A lone tryptophan stands out among the side chains of a helical patch on an RNA polymerase sigma-70 region 2 domain-containing protein from Planococcaceae. That patch, a mix of oily and charged residues, is the site for a series of antibody Fv variants.

The target sequence, possibly one domain of the protein, is: MRADERLIKALLQRDKKAFEELYDRYHLLLWKIVAEAEADHRICEQLVTQVFKQVWQKPHEFMGDKRLALLLIECCRAKMKERPRPRAICLNSIEPQVCCG

The starting antibody is: VH: QVQLVQSGAEVKKPGSSVKVSCKASGGNFNQSIISWVRQAPGQGLEYLGEVLPMTDDTNYNKKFKGRVTITADKSTSTAYMELSSLRSEDTAVYYCARRRLLGSRRLRNADYWGQGTMVTVSS VL: DVVMTQSPLSLPVTLGQPASISCRSSQSLLSSNGNTYLNWFQQRPGQSPRRLIYKVSNRASGVPDRFSGSGSGTDFTLKISRVEAEDVGVYYCMQHLRVPSTFGQGTKLEIK

Nothing here is measured in a lab: structures and binding effects alike are computed predictions. Antibody residues are marked HC or LC for heavy or light chain, and all others belong to the target. Numbering runs sequentially along each chain. Each mutant makes one swap in the working design, the best so far, and is compared with it.

What does glutamine do in place of HC Met54, in CDR-H2? The starting antibody has no reliable placement on the target, so the methionine's partners are unknown. The mutant underperforms in silico. Its placement is also uncertain, leaving the result unexplained.

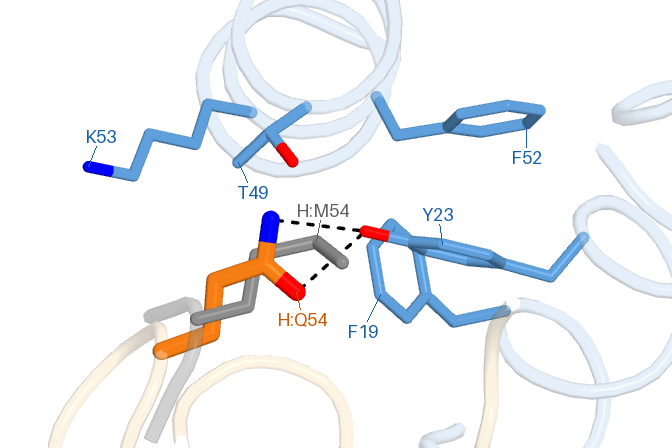
HC Met54 (old side chain, gray) to glutamine (new, orange), with target Phe19, Tyr23, Thr49 and Lys53 in blue. Throughout, dashed lines are the polar contacts of just the one model drawn; the text follows the consensus of the predictions, so the two can differ.

How about glycine in place of the same HC Met54? This is predicted to be harmful, again without a dependable pose. Both results would fit a preference for a sizable oily side chain, and methionine stays.

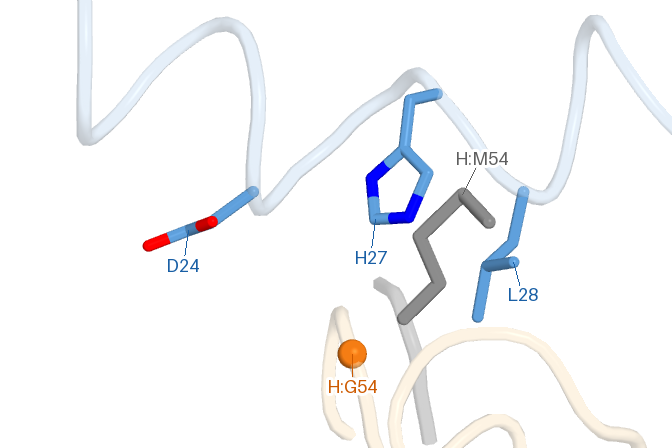
HC Met54 to glycine near target Asp24, His27 and Leu28, with the old binder laid onto the new pose.

Can arginine serve in place of LC Tyr37, a CDR-L1 residue whose contacts are still unresolved? The swap is computed to be unfavorable, and there is no trustworthy structure to say why.

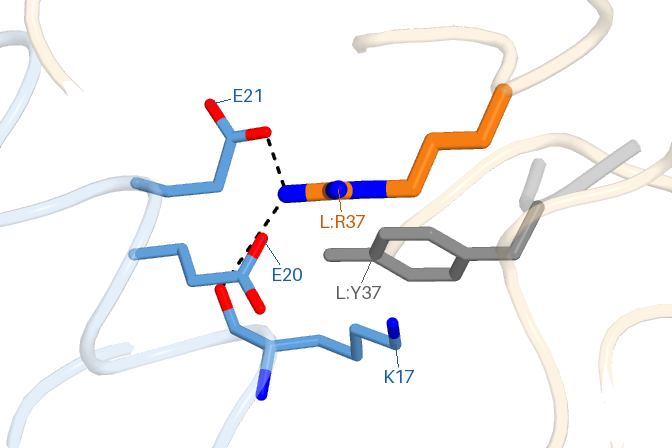
LC Tyr37 to arginine, with target Lys17, Glu20 and Glu21.

What happens with glycine in place of HC Arg105, in CDR-H3, whose partners are equally unclear? The swap is predicted to be harmless but no real help. The pose remains unsettled, and the arginine stays.

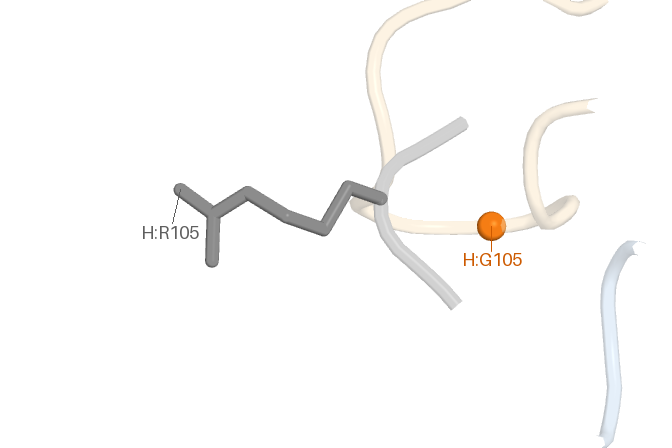
HC Arg105 to glycine, with the old binder laid onto the new pose and no target residue nearby.

And phenylalanine in place of LC Asn33, in CDR-L1, also without known contacts? This mutant outperforms the start in silico and becomes the working design. The antibody now has a credible pose, with the ring against Arg6, Leu7, Ala10, Ala18 and Glu21. A broad nonpolar face probably anchors the loop by covering the leucine, the alanines and the carbon stems of the charged residues.

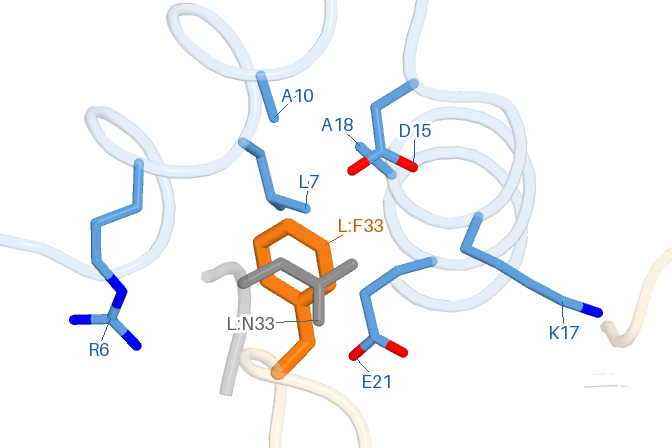
LC Asn33 to phenylalanine, with target Arg6, Leu7, Ala10, Ala18 and Glu21.

What comes of leucine in place of HC Thr55, which rests on Trp56 from CDR-H2? The swap is computed to be strongly favorable and is kept. Leucine reaches Phe19 as well as Trp56, so the longer, oilier side chain likely buries more aromatic surface. The gain comes even though HC Gln31 leaves Tyr23 and framework residue HC Lys74 approaches the similarly charged Lys53.

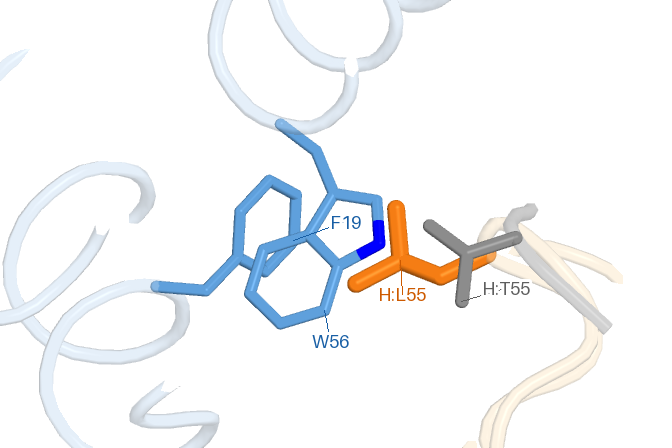
HC Thr55 to leucine, with target Phe19 and Trp56.

Does glutamine in place of LC Pro100 matter, when this CDR-L3 proline makes no lasting contact with the target? It is predicted to be harmful. Glutamine makes none either, but nearby contacts shift: LC Ser32 loses a backbone hydrogen bond with Arg6, while LC Lys55 gains a salt bridge to Glu21. Proline's rigidity may help hold the loops in shape.

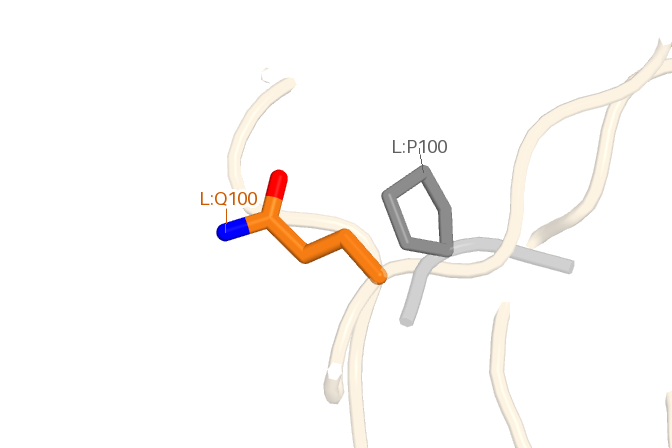
LC Pro100 to glutamine, with no target residue close enough to draw.

How does glutamate fare in place of HC Asn30, a CDR-H1 residue that only grazes Thr49? It is predicted to be helpful and joins the working design. Glutamate forms a salt bridge with Lys53, and neighboring HC Gln31 gains a hydrogen bond to Thr49, though HC Thr58 loses a backbone hydrogen bond with Lys16. A negative charge plausibly suits a target lysine that also has HC Lys74 close by.

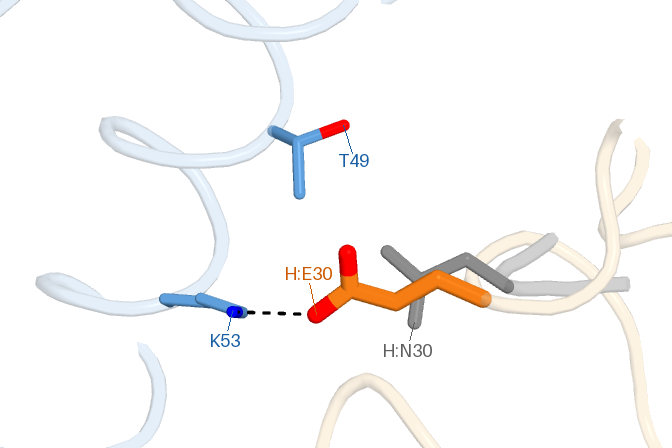
HC Asn30 to glutamate, with target Thr49 and Lys53.

What if asparagine returns in place of LC Phe33, now lying against Arg6, Leu7, Ala18 and Glu21? The reversal underperforms in silico. Asparagine merely brushes Lys17 and Glu21, and the backbone hydrogen bond between LC Ser32 and Arg6 disappears. This supports the idea that the ring anchors its loop.

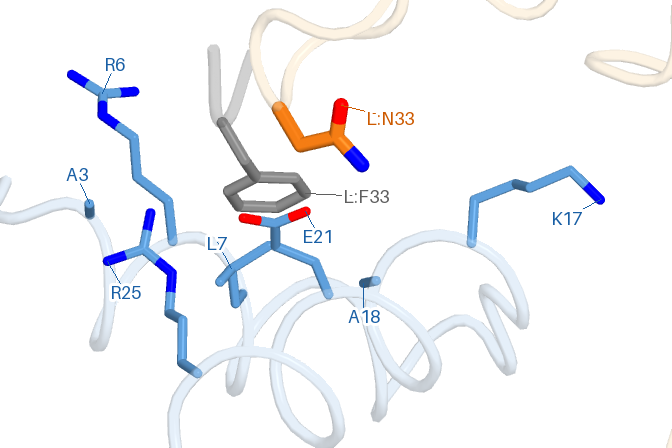
LC Phe33 to asparagine, with target Arg6, Leu7, Lys17, Ala18 and Glu21.

Would glutamine work in place of HC Ile33, which leans on Glu20 from CDR-H1? The swap is computed to be unfavorable. Glutamine hardly reaches Glu20, and HC Met54 slips off Tyr23 and Thr49, although contacts form elsewhere. Even beside a charged residue, a compact hydrophobic shape may fit better than a flexible polar one.

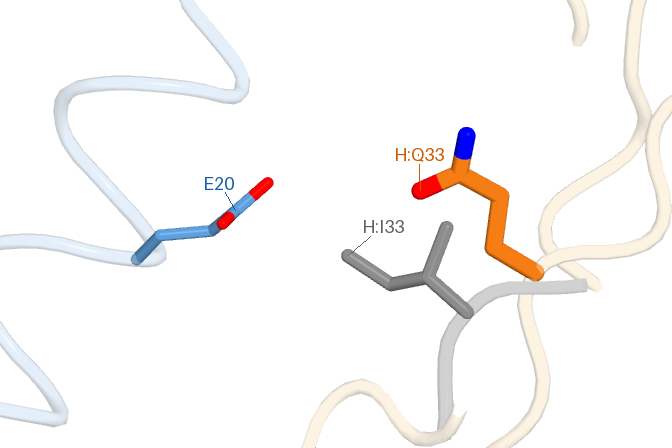
HC Ile33 to glutamine, with target Glu20.

What about phenylalanine in place of HC Gln31, the CDR-H1 residue hydrogen-bonded to Thr49? This mutant underperforms by a wide margin in silico. The ring settles against Tyr23 and Glu45 but cannot make that bond. HC Met54 also leaves Lys53, and HC Glu50 comes near the like-charged Glu20. The new packing apparently cannot repay the lost bond and the disturbance around it.

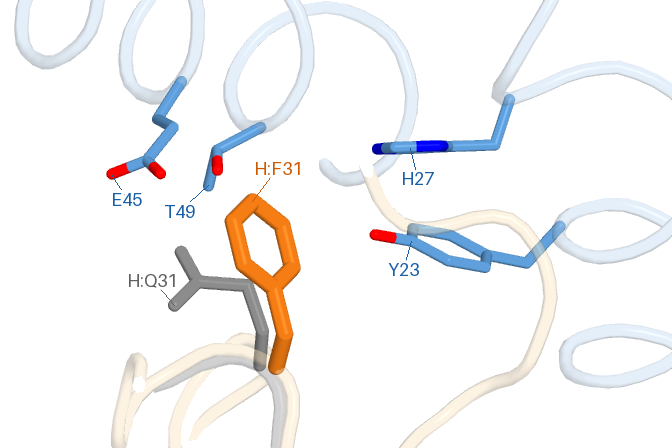
HC Gln31 to phenylalanine, with target Tyr23, His27, Glu45 and Thr49.

What follows from isoleucine in place of HC Arg99? This CDR-H3 arginine forms a salt bridge with Glu20 but also sits near the positive Lys17. The swap is predicted to be very harmful. Isoleucine finds no steady partner, HC Ile33 loses Glu20, and HC Leu52 and HC Asn59 lose Lys16. The salt bridge seems worth far more than any repulsion the arginine brings.

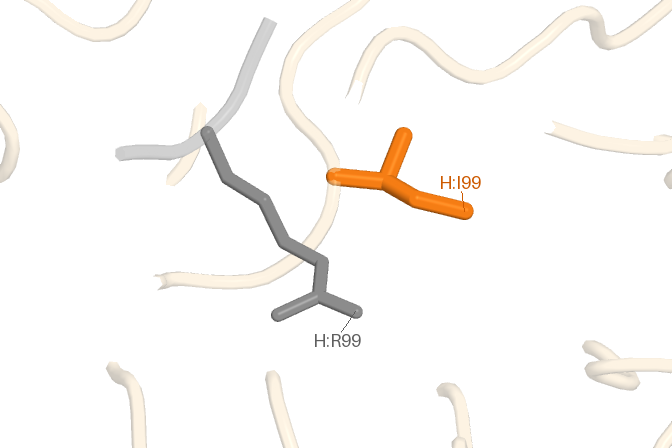
HC Arg99 to isoleucine, with the old binder laid onto the new pose and no target residue nearby.

How does glycine do in place of HC Asp57, which lies against Lys16 in a salt bridge from CDR-H2? It is computed to be unfavorable. Glycine scarcely meets the lysine, and a regained backbone hydrogen bond between HC Thr58 and Lys16 appears too little to replace the charge pair.

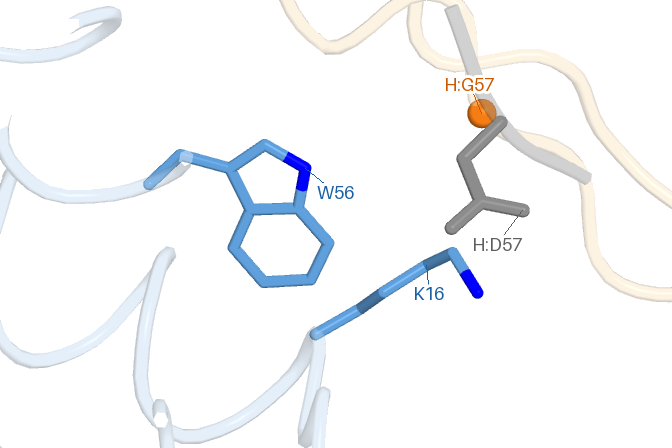
HC Asp57 to glycine, with target Lys16 and Trp56.

What does glutamate offer in place of LC His96, a CDR-L3 residue that holds Lys17 through backbone and side-chain hydrogen bonds? The mutant underperforms in silico. Only the backbone bond survives, no salt bridge forms, and LC Tyr37 loses its hydrogen bond to Glu21. An acid near lysine sounds attractive, but Glu20 and Glu21 may make more negative charge unwelcome.

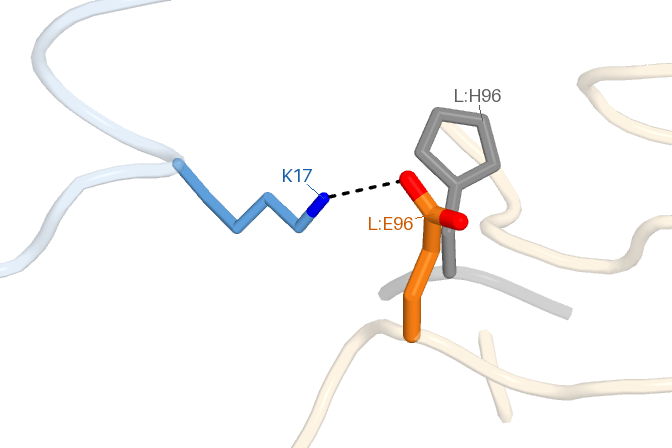
LC His96 to glutamate, with target Lys17.

Can methionine stand in place of HC Leu55, which covers Phe19 and Trp56? The swap is predicted to be harmful. Methionine keeps those partners and adds Lys16, yet HC Met54 loses Tyr23 and Thr49, and HC Ile33 loses Glu20. Branched leucine may fill this spot with less disruption to its neighbors.

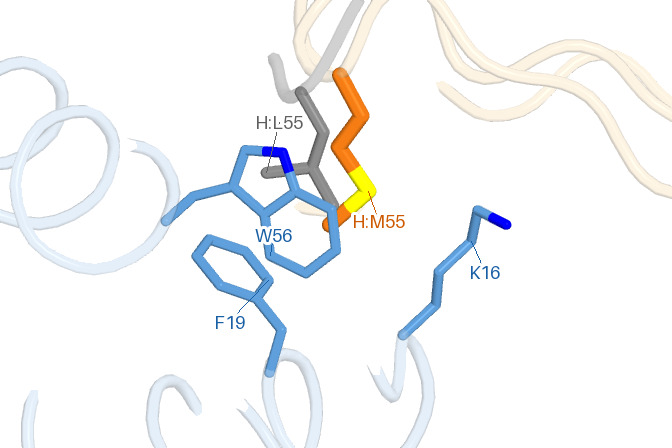
HC Leu55 to methionine, with target Lys16, Phe19 and Trp56.

How about leucine in place of LC Tyr37, which now rests on Lys17 and hydrogen-bonds to Glu21? This is computed to be unfavorable. Leucine still meets Lys17 but has no hydroxyl for Glu21. Since arginine also fell short here, the position probably favors tyrosine's particular combination of a flat ring and a hydrogen bond donor.

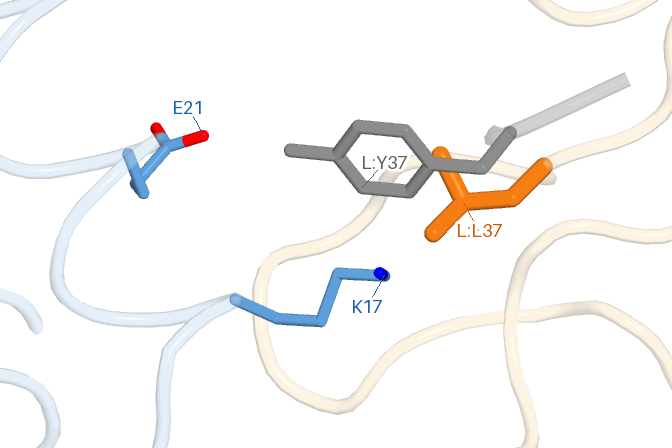
LC Tyr37 to leucine, with target Lys17 and Glu21.

What happens with glycine in place of HC Leu102, a CDR-H3 residue that only skims Tyr23 and Asp24? The mutant outperforms the working design in silico and takes its place. Glycine makes a backbone hydrogen bond to Asp24, and HC Arg100 gains a salt bridge with Glu45. Shedding an underused side chain likely lets the loop bend closer to the target.

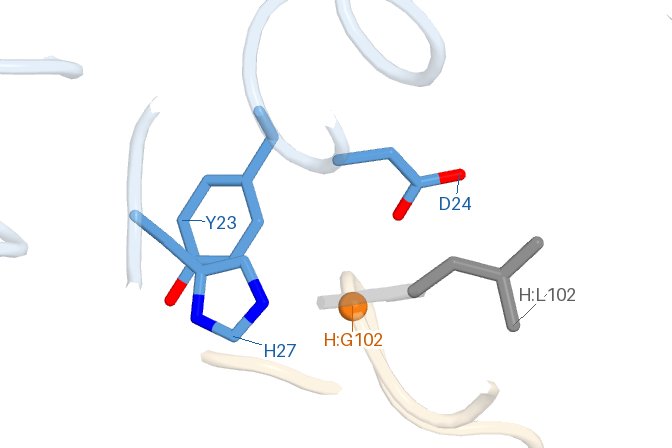
HC Leu102 to glycine, with target Tyr23, Asp24 and His27.

And tryptophan in place of LC Asn35, which touches and hydrogen-bonds to Glu21 from CDR-L1? It is predicted to be harmful. Tryptophan preserves both interactions, but HC Arg100 loses its salt bridge with Glu45, and LC Lys55 trades Asp24 for Glu21. The bulk may shift the fit, though the contacts give no clear explanation.

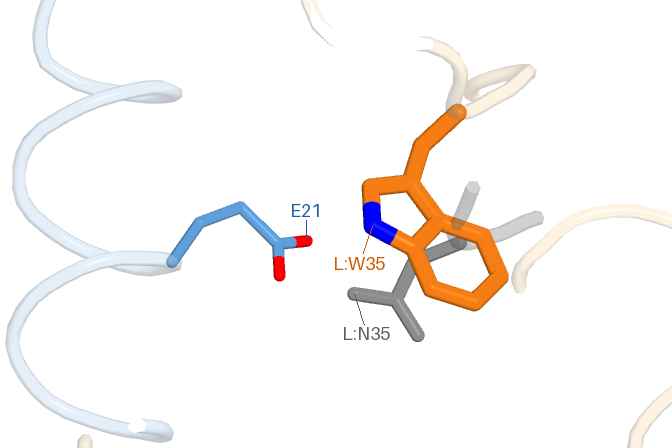
LC Asn35 to tryptophan, with target Glu21.

The best design overall carries LC Phe33, HC Leu55, HC Glu30 and HC Gly102. It far outperforms the start in silico, and its interface is predicted with confidence.

Its sequence is: VH: QVQLVQSGAEVKKPGSSVKVSCKASGGNFEQSIISWVRQAPGQGLEYLGEVLPMLDDTNYNKKFKGRVTITADKSTSTAYMELSSLRSEDTAVYYCARRRLGGSRRLRNADYWGQGTMVTVSS VL: DVVMTQSPLSLPVTLGQPASISCRSSQSLLSSFGNTYLNWFQQRPGQSPRRLIYKVSNRASGVPDRFSGSGSGTDFTLKISRVEAEDVGVYYCMQHLRVPSTFGQGTKLEIK

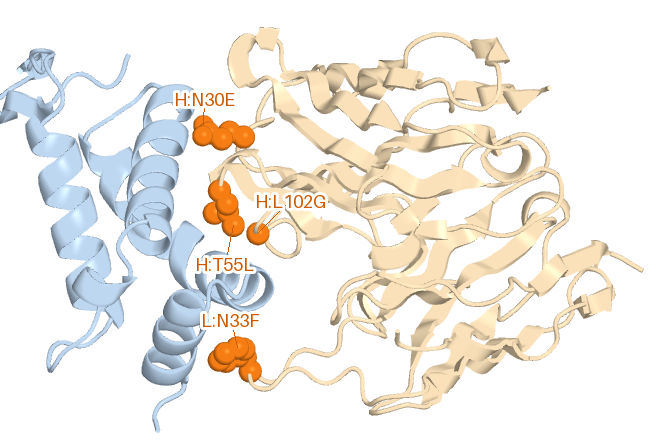
The final complex, with the target pale blue, the binder pale orange and side chains that differ from the start as orange spheres.

For this target, the predictions favor hydrophobic anchors surrounded by well-matched polar groups. That means an aromatic ring at LC 33 over Leu7 and Ala18, and leucine at HC 55 against Phe19 and Trp56. Next door, methionine at HC 54 spans Phe19, Tyr23, Thr49 and Lys53.

Around those anchors, they favor acids at HC 30 and HC 57 for Lys53 and Lys16, and especially arginine at HC 99 for Glu20, with HC Ile33 packed alongside. The preferred hydrogen bonds run from HC Gln31 to Thr49, from LC Tyr37 to Glu21 and from LC His96 to Lys17. Loop shape appears to count too, with glycine favored at HC 102 and proline at LC 100.

The predictions argue against trading those polar partners for oily side chains, making the anchors polar, putting an acid at LC 96 or crowding LC 35 with tryptophan. A swap that touches more of the target can still fare worse, so each is best judged by what happens across the whole interface.